# Mutating a minibinder against a DUF465 protein

The target is a bacterial DUF465 domain-containing protein.

Target sequence: MTTDSQLLKDQLLRTDHGFRQLAEQHHVLDTRLDQLSSQHILSEPEQLERITLKKRKLRLKHRMQHILRRHVDPPTA

Starting binder: SPPPYVYIIGISSIEEAERIIEEAFRKAAPGVTVRVRGNQLSEDSIIVQIDADFKSEEDGEEKLKLVQRYLDANYPQYRAYTMLL

Computed backbone of the complex, before any changes:
Amino acid sequence: MTTDSQLLKDQLLRTDHGFRQLAEQHHVLDTRLDQLSSQHILSEPEQLERITLKKRKLRLKHRMQHILRRHVDPPTA
Amino acid sequence: SPPPYVYIIGISSIEEAERIIEEAFRKAAPGVTVRVRGNQLSEDSIIVQIDADFKSEEDGEEKLKLVQRYLDANYPQYRAYTMLL
Repeated sequence: MTTDSQLLKDQLLRTDHGFRQLAEQHHVLDTRLDQLSSQHILSEPEQLERITLKKRKLRLKHRMQHILRRHVDPPTA
Repeated sequence: SPPPYVYIIGISSIEEAERIIEEAFRKAAPGVTVRVRGNQLSEDSIIVQIDADFKSEEDGEEKLKLVQRYLDANYPQYRAYTMLL
């Protein structure tokens, strides 16, 4: 039978692996959005890409927020 | 308002992570006072929660980008992600 301490360690390792993947995906989207924002004019495909990437970035933020709420104390009650 | 975070990979000391983040704000994003609190996420990664009174979500995003560039330039041995979550 796995002890409570071992279960916590296993959960933390899975959470860290998942969080790293989310953080990298979020960073890639941020980088591309910054590139689009630096352009004076966006083509129609680039405008669609920007909207799509903003939606994907929002979904990644929600997933990371969920993970952090379970592992990081809130700033104040 | 969503809290800001910095996730740092390649570092094992909470105290060093907190020092680096305070330095980054002081140097690259002046005009905001920050308090930081690091949490160990793995043996080589730390998530640092930032307590800062940004003027707006947009101001926070801009300042976090400045901090990101600072960390990439001055601490390339670490992999850092600044996020307003």

Every structure and binding outcome here is a computed prediction, and nothing has been measured.

## 1. K65H, Y81F, L85F

In the starting binder, K65 forms a salt bridge with target D34. Y81 lies against target A23, E24 and H27 and hydrogen-bonds to E24, while L85 rests on target K61 and M64 and bonds to Q65 through its backbone.

With these mutations, the complex is predicted to form far less readily. No reliable pose emerges. Removing the lysine's charge and the tyrosine's hydroxyl may cost polar contacts, but the three effects cannot be separated.

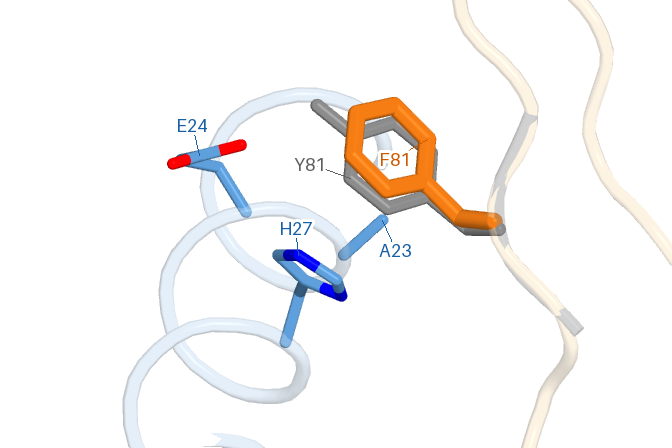
Y81F overlaid on the earlier pose by target A23, E24 and H27, with the old side chain gray, the new orange and the target blue. In every panel, a dashed line is a polar contact in that particular model; the text counts only contacts that most of the models share.

## 2. Y7I, L85D

Binder Y7 hydrogen-bonds to target D16 and covers F19, R20 and A23. Binder L85 touches target K61 and M64.

Versus the working design, still the starting sequence, this candidate is predicted to bind far worse. Its placement is uncertain. Isoleucine lacks tyrosine's ring and hydroxyl, and aspartate brings charge to a nonpolar contact, so either could be responsible.

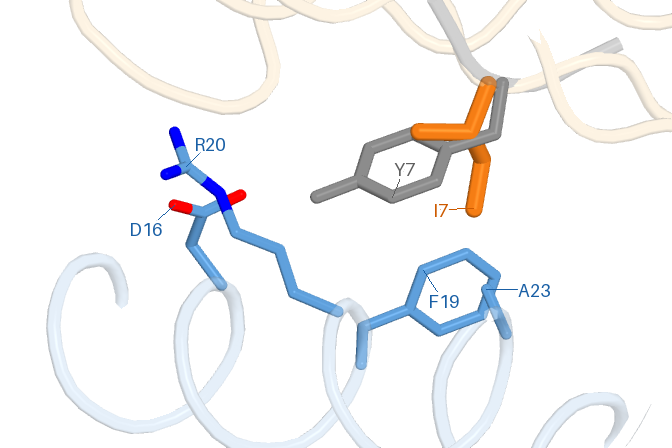
Y7I overlaid on the earlier pose by target D16, F19, R20 and A23.

## 3. R37K, M83S, L85I

Binder R37 pairs with target D73 and bonds to its backbone. M83 touches target F19 and M64, and L85 target K61 and M64.

Taken together, the mutations appear to strongly disfavor modelled binding. No convincing complex results. Serine is plausibly too small and polar to replace methionine, though it is not tested alone.

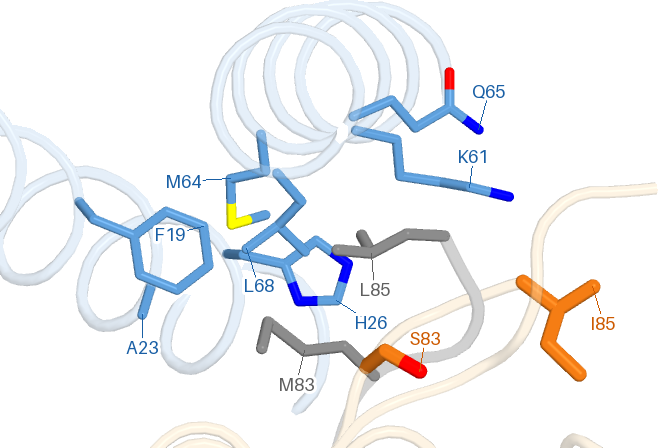
L85I and M83S overlaid on the earlier pose near target F19, K61 and M64.

## 4. R37Y, D44Y

Binder R37 and D44 form salt bridges with target D73 and R20, respectively.

Given these tyrosines, the candidate is expected to fall far short of the working design in binding. Its contacts are unresolved, but the loss of both complementary charges is a possible cause.

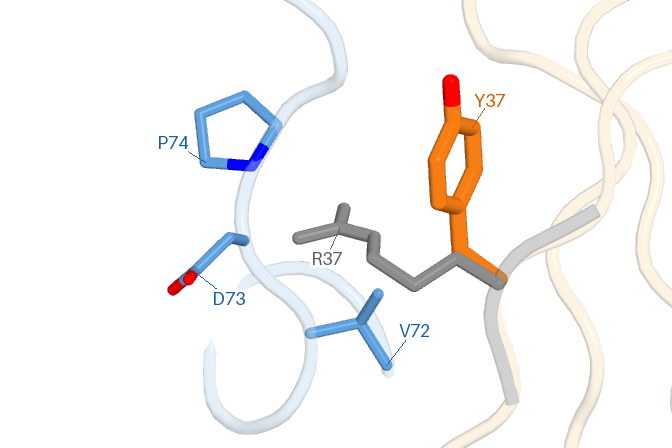
R37Y overlaid on the earlier pose by target V72, D73 and P74.

## 5. Y7L, A73V, L85D

Binder Y7 meets target D16, F19, R20 and A23, and L85 meets target K61 and M64. Binder A73, in the second helix, has no lasting target contact.

The prediction: a far worse binder. No dependable pose is found. As in candidate 2, an aliphatic residue at 7 accompanies aspartate at 85, suggesting a shared cause.

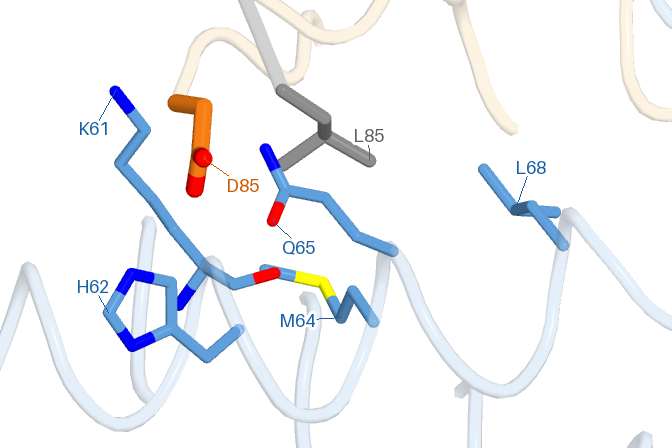
L85D overlaid on the earlier pose near target K61, M64 and Q65.

## 6. Y5R, L41R

Binder Y5 leans on target L68, and L41 on target F19.

If the binder takes both arginines, the complex is predicted to form far less readily. It has no clear arrangement. Charged groups probably suit these hydrophobic partners poorly.

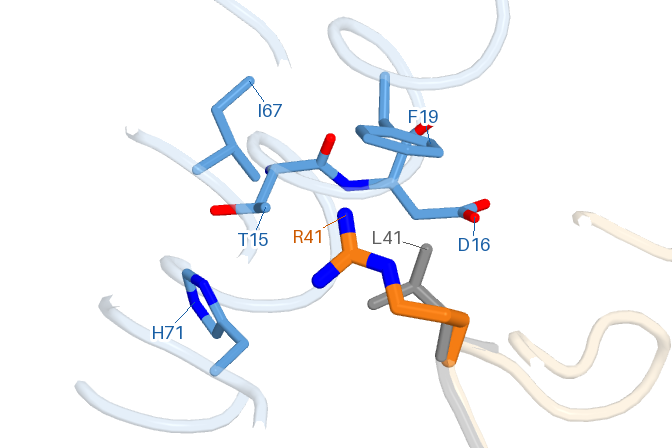
L41R overlaid on the earlier pose near target F19, I67 and H71.

## 7. S45H, R79Y

Binder S45 hydrogen-bonds to target D16, and R79 to target H27.

Against the working design, this pair binds far worse in the prediction. The new contacts cannot be assigned. Histidine may crowd a site that fits serine, and tyrosine may lack arginine's flexible reach.

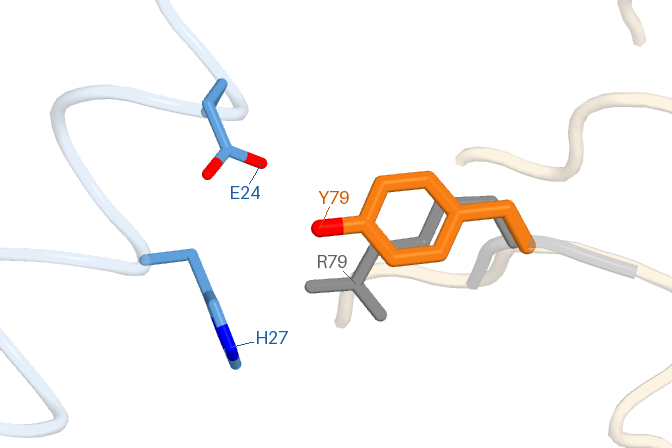
R79Y overlaid on the earlier pose by target E24 and H27.

## 8. Q40R, L41M

On the binder's second strand, Q40 makes no consistent contact and L41 touches target F19.

As a pair, the mutations appear to favor predicted binding, and both enter the working design. M41 keeps target F19 and adds H71, which binder R40 also grazes, although R79 loses its bond to target H27. Flexible, nonpolar methionine may extend the packing where the arginine of candidate 6 could not.

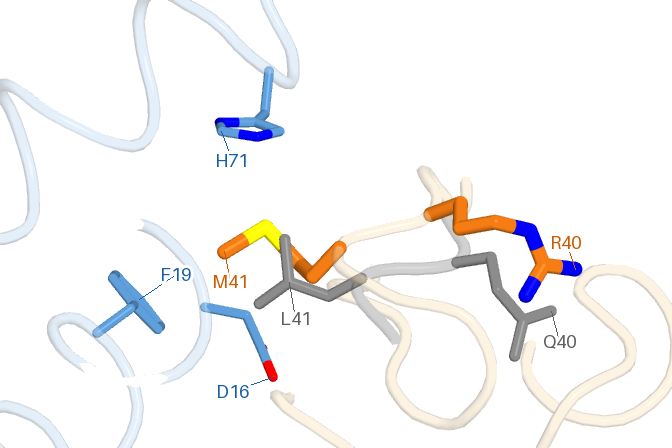
L41M and Q40R by target D16, F19 and H71.

## 9. R37W, L85Y

Binder R37 now only brushes target V72, while L85 still sits on target K61 and M64.

With these aromatics, the candidate is expected to bind far more weakly than the working design. No trustworthy pose shows why, though either ring may be too bulky.

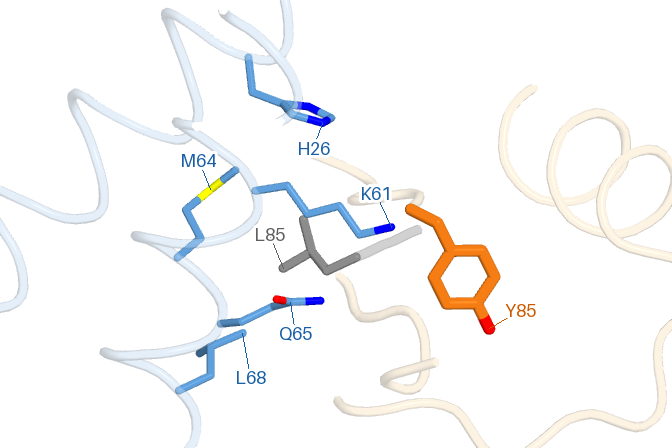
L85Y overlaid on the earlier pose near target H26, K61 and M64.

## 10. P4A, L84A

Binder P4, on the first strand, has no persistent contact, and L84, on the fourth, just reaches target K61.

The computed result: a better binder, so both alanines are kept. Neither holds a target contact. Binder Y7 gains a hydrogen bond to target R20, which suggests an indirect effect, but the local contacts do not explain the gain.

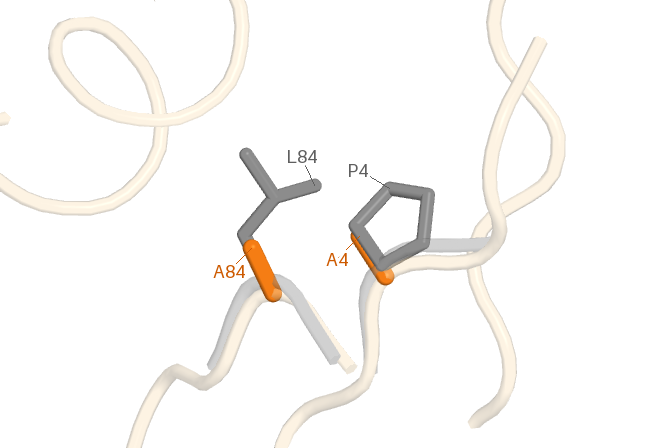
L84A and P4A, with no target residue near enough to draw.

## 11. S42V, L85Y

Binder S42 touches target D16 and hydrogen-bonds to R20. Binder L85 contacts target K61 and M64.

After these mutations, the complex is predicted to form far less readily. The binder shifts: V42 meets target L12, L13 and D16, Y85 only skims target K61, and M83 leaves target F19. Both the missing serine hydroxyl and the larger terminal residue could contribute.

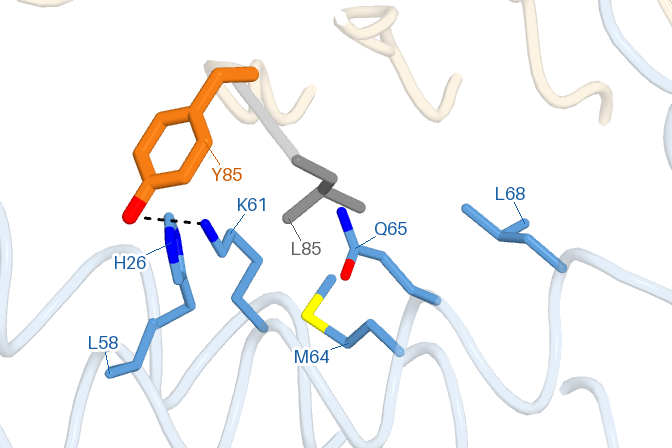
L85Y near target H26, K61 and M64.

## 12. N39T, L85Y

Binder N39 lies against target H71 and V72, and L85 against target K61 and M64.

Compared with the working design, this candidate is modelled to bind worse. T39 keeps only target V72, and Y85 trades its packing for a backbone hydrogen bond to target K61. Binder R40 gains a backbone bond to target H71 and E61 a salt bridge to target K57, but Y5 loses target V72 and M83 exchanges target F19 for K61. The lost hydrophobic packing seems to outweigh the polar gains.

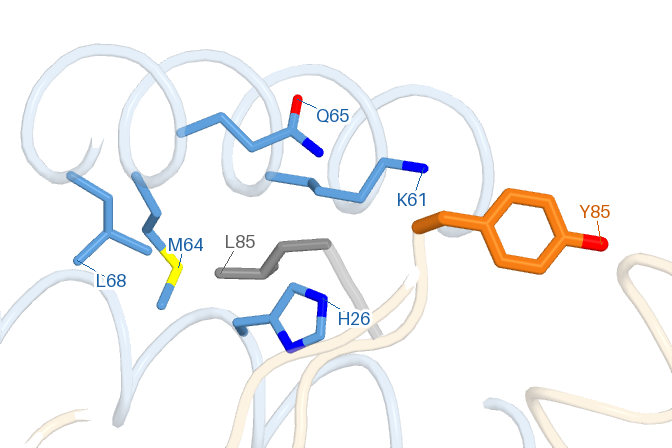
L85Y near target K61, M64 and L68.

## 13. D44K, L85F

Binder D44, in a loop, pairs with target R20 but sits near the like-charged target D16. L85 touches target K61 and M64.

Together, the mutations appear to strongly disfavor computed binding. The binder finds no well-defined position. Lysine may be repelled by target R20, and a ring at 85 may again fit badly.

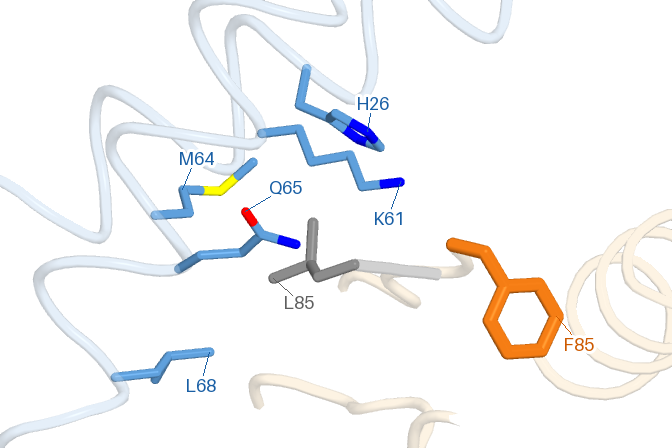
L85F overlaid on the earlier pose near target H26, K61 and M64.

## 14. N39R, S42G, E43P

Binder N39 touches target H71 and V72, S42 engages target D16 and R20, and loop residue E43 has no regular partner.

Given all three, the candidate is expected to surpass the working design in binding, and it takes its place. R39 lies along target H71 and bonds to its backbone, G42 grazes target D16, and P43 rests on target L13. Backbone hydrogen bonds also appear between binder R40 and target H71 and between binder Y7 and target D16, while Y5 loses target V72. Glycine and proline may shape a turn that seats the neighboring strands better.

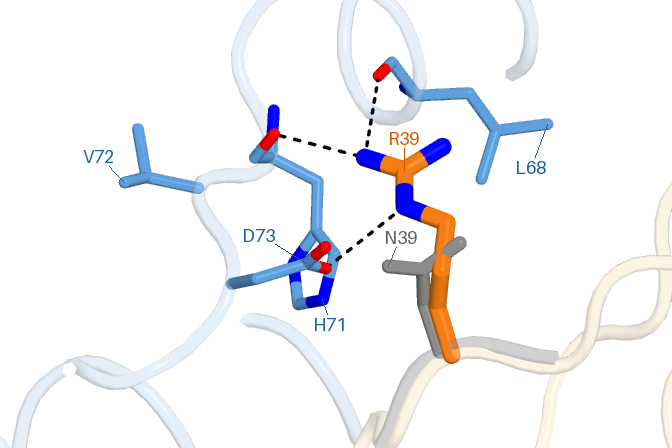
N39R by target L68, H71, V72 and D73.

## 15. R39N, M41L

Both mutations restore starting residues. Binder R39 bonds to the backbone of target H71, and M41 spans target F19, L68 and H71.

The modelled outcome: a worse binder. N39 touches target H71 without the hydrogen bond, L41 misses target L68, and R40 loses its backbone bond to target H71. The longer side chains probably secure this edge, though their separate shares are unknown.

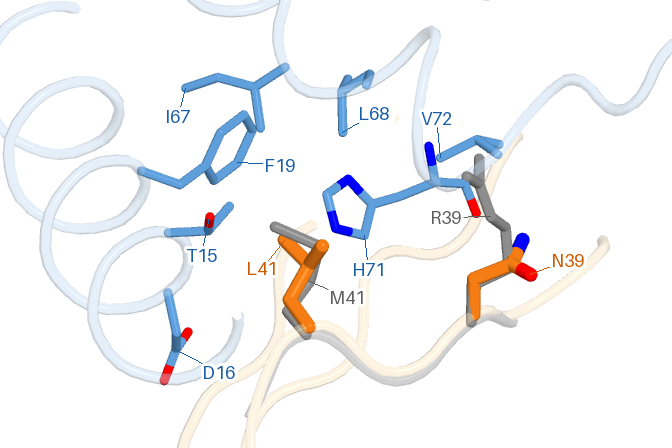
M41L and R39N near target F19, L68 and H71.

## 16. I9M, A84L

Binder I9 sits against target R20, and A84 lightly touches target K61.

With both mutations, the complex is predicted to form about as readily, and the working design stays unchanged. M9 and L84 keep the same partners. Elsewhere, binder E61 and Q68 gain target K57 and H27, respectively, while Y7 loses target A23 and its bond to the D16 backbone. These changes may cancel out.

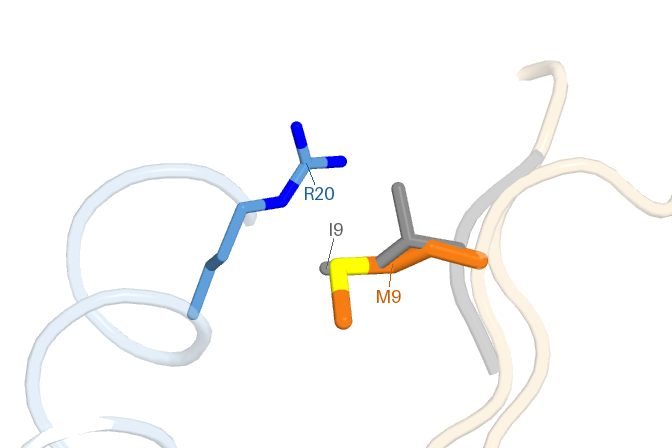
I9M beside target R20.

## What the predictions favor

The best design is candidate 14, which carries P4A, N39R, Q40R, L41M, S42G, E43P and L84A. It is predicted to bind far better than the start, with a confidently modelled interface.

Final binder: SPPAYVYIIGISSIEEAERIIEEAFRKAAPGVTVRVRGRRMGPDSIIVQIDADFKSEEDGEEKLKLVQRYLDANYPQYRAYTMAL

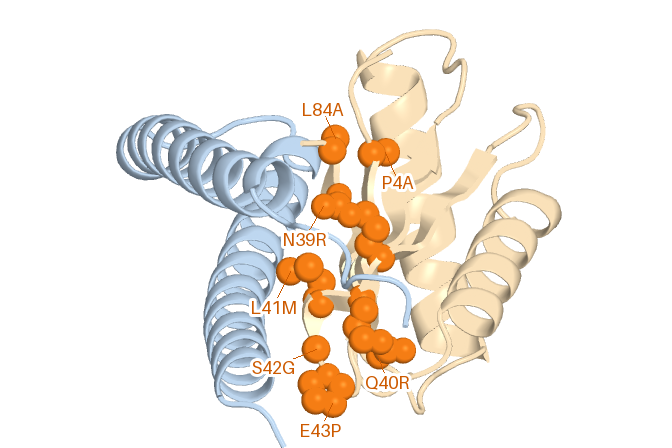
The final complex, with the target pale blue, the binder pale orange and mutated side chains as orange spheres.

The predictions favor a sheet that covers target F19, M64 and L68 with hydrophobic side chains: binder Y5, M41, I47, M83 and L85. Tyrosines at 7 and 81 combine ring packing with hydrogen bonds to target D16 and E24. Around them, binder D44, K65 and R79 complement the charges of target R20, D34 and E24, and the small S45 bonds to target D16. Arginine at 39 with methionine at 41 suits target H71, and a glycine-proline turn at 42 and 43 reaches target L13.

The predictions argue against charges on the hydrophobic face, removing or reversing salt-bridge partners, and aromatics or aspartate at 85. Every candidate that replaces L85 fares worse, but each carries other mutations, so these preferences are inferences from combined changes.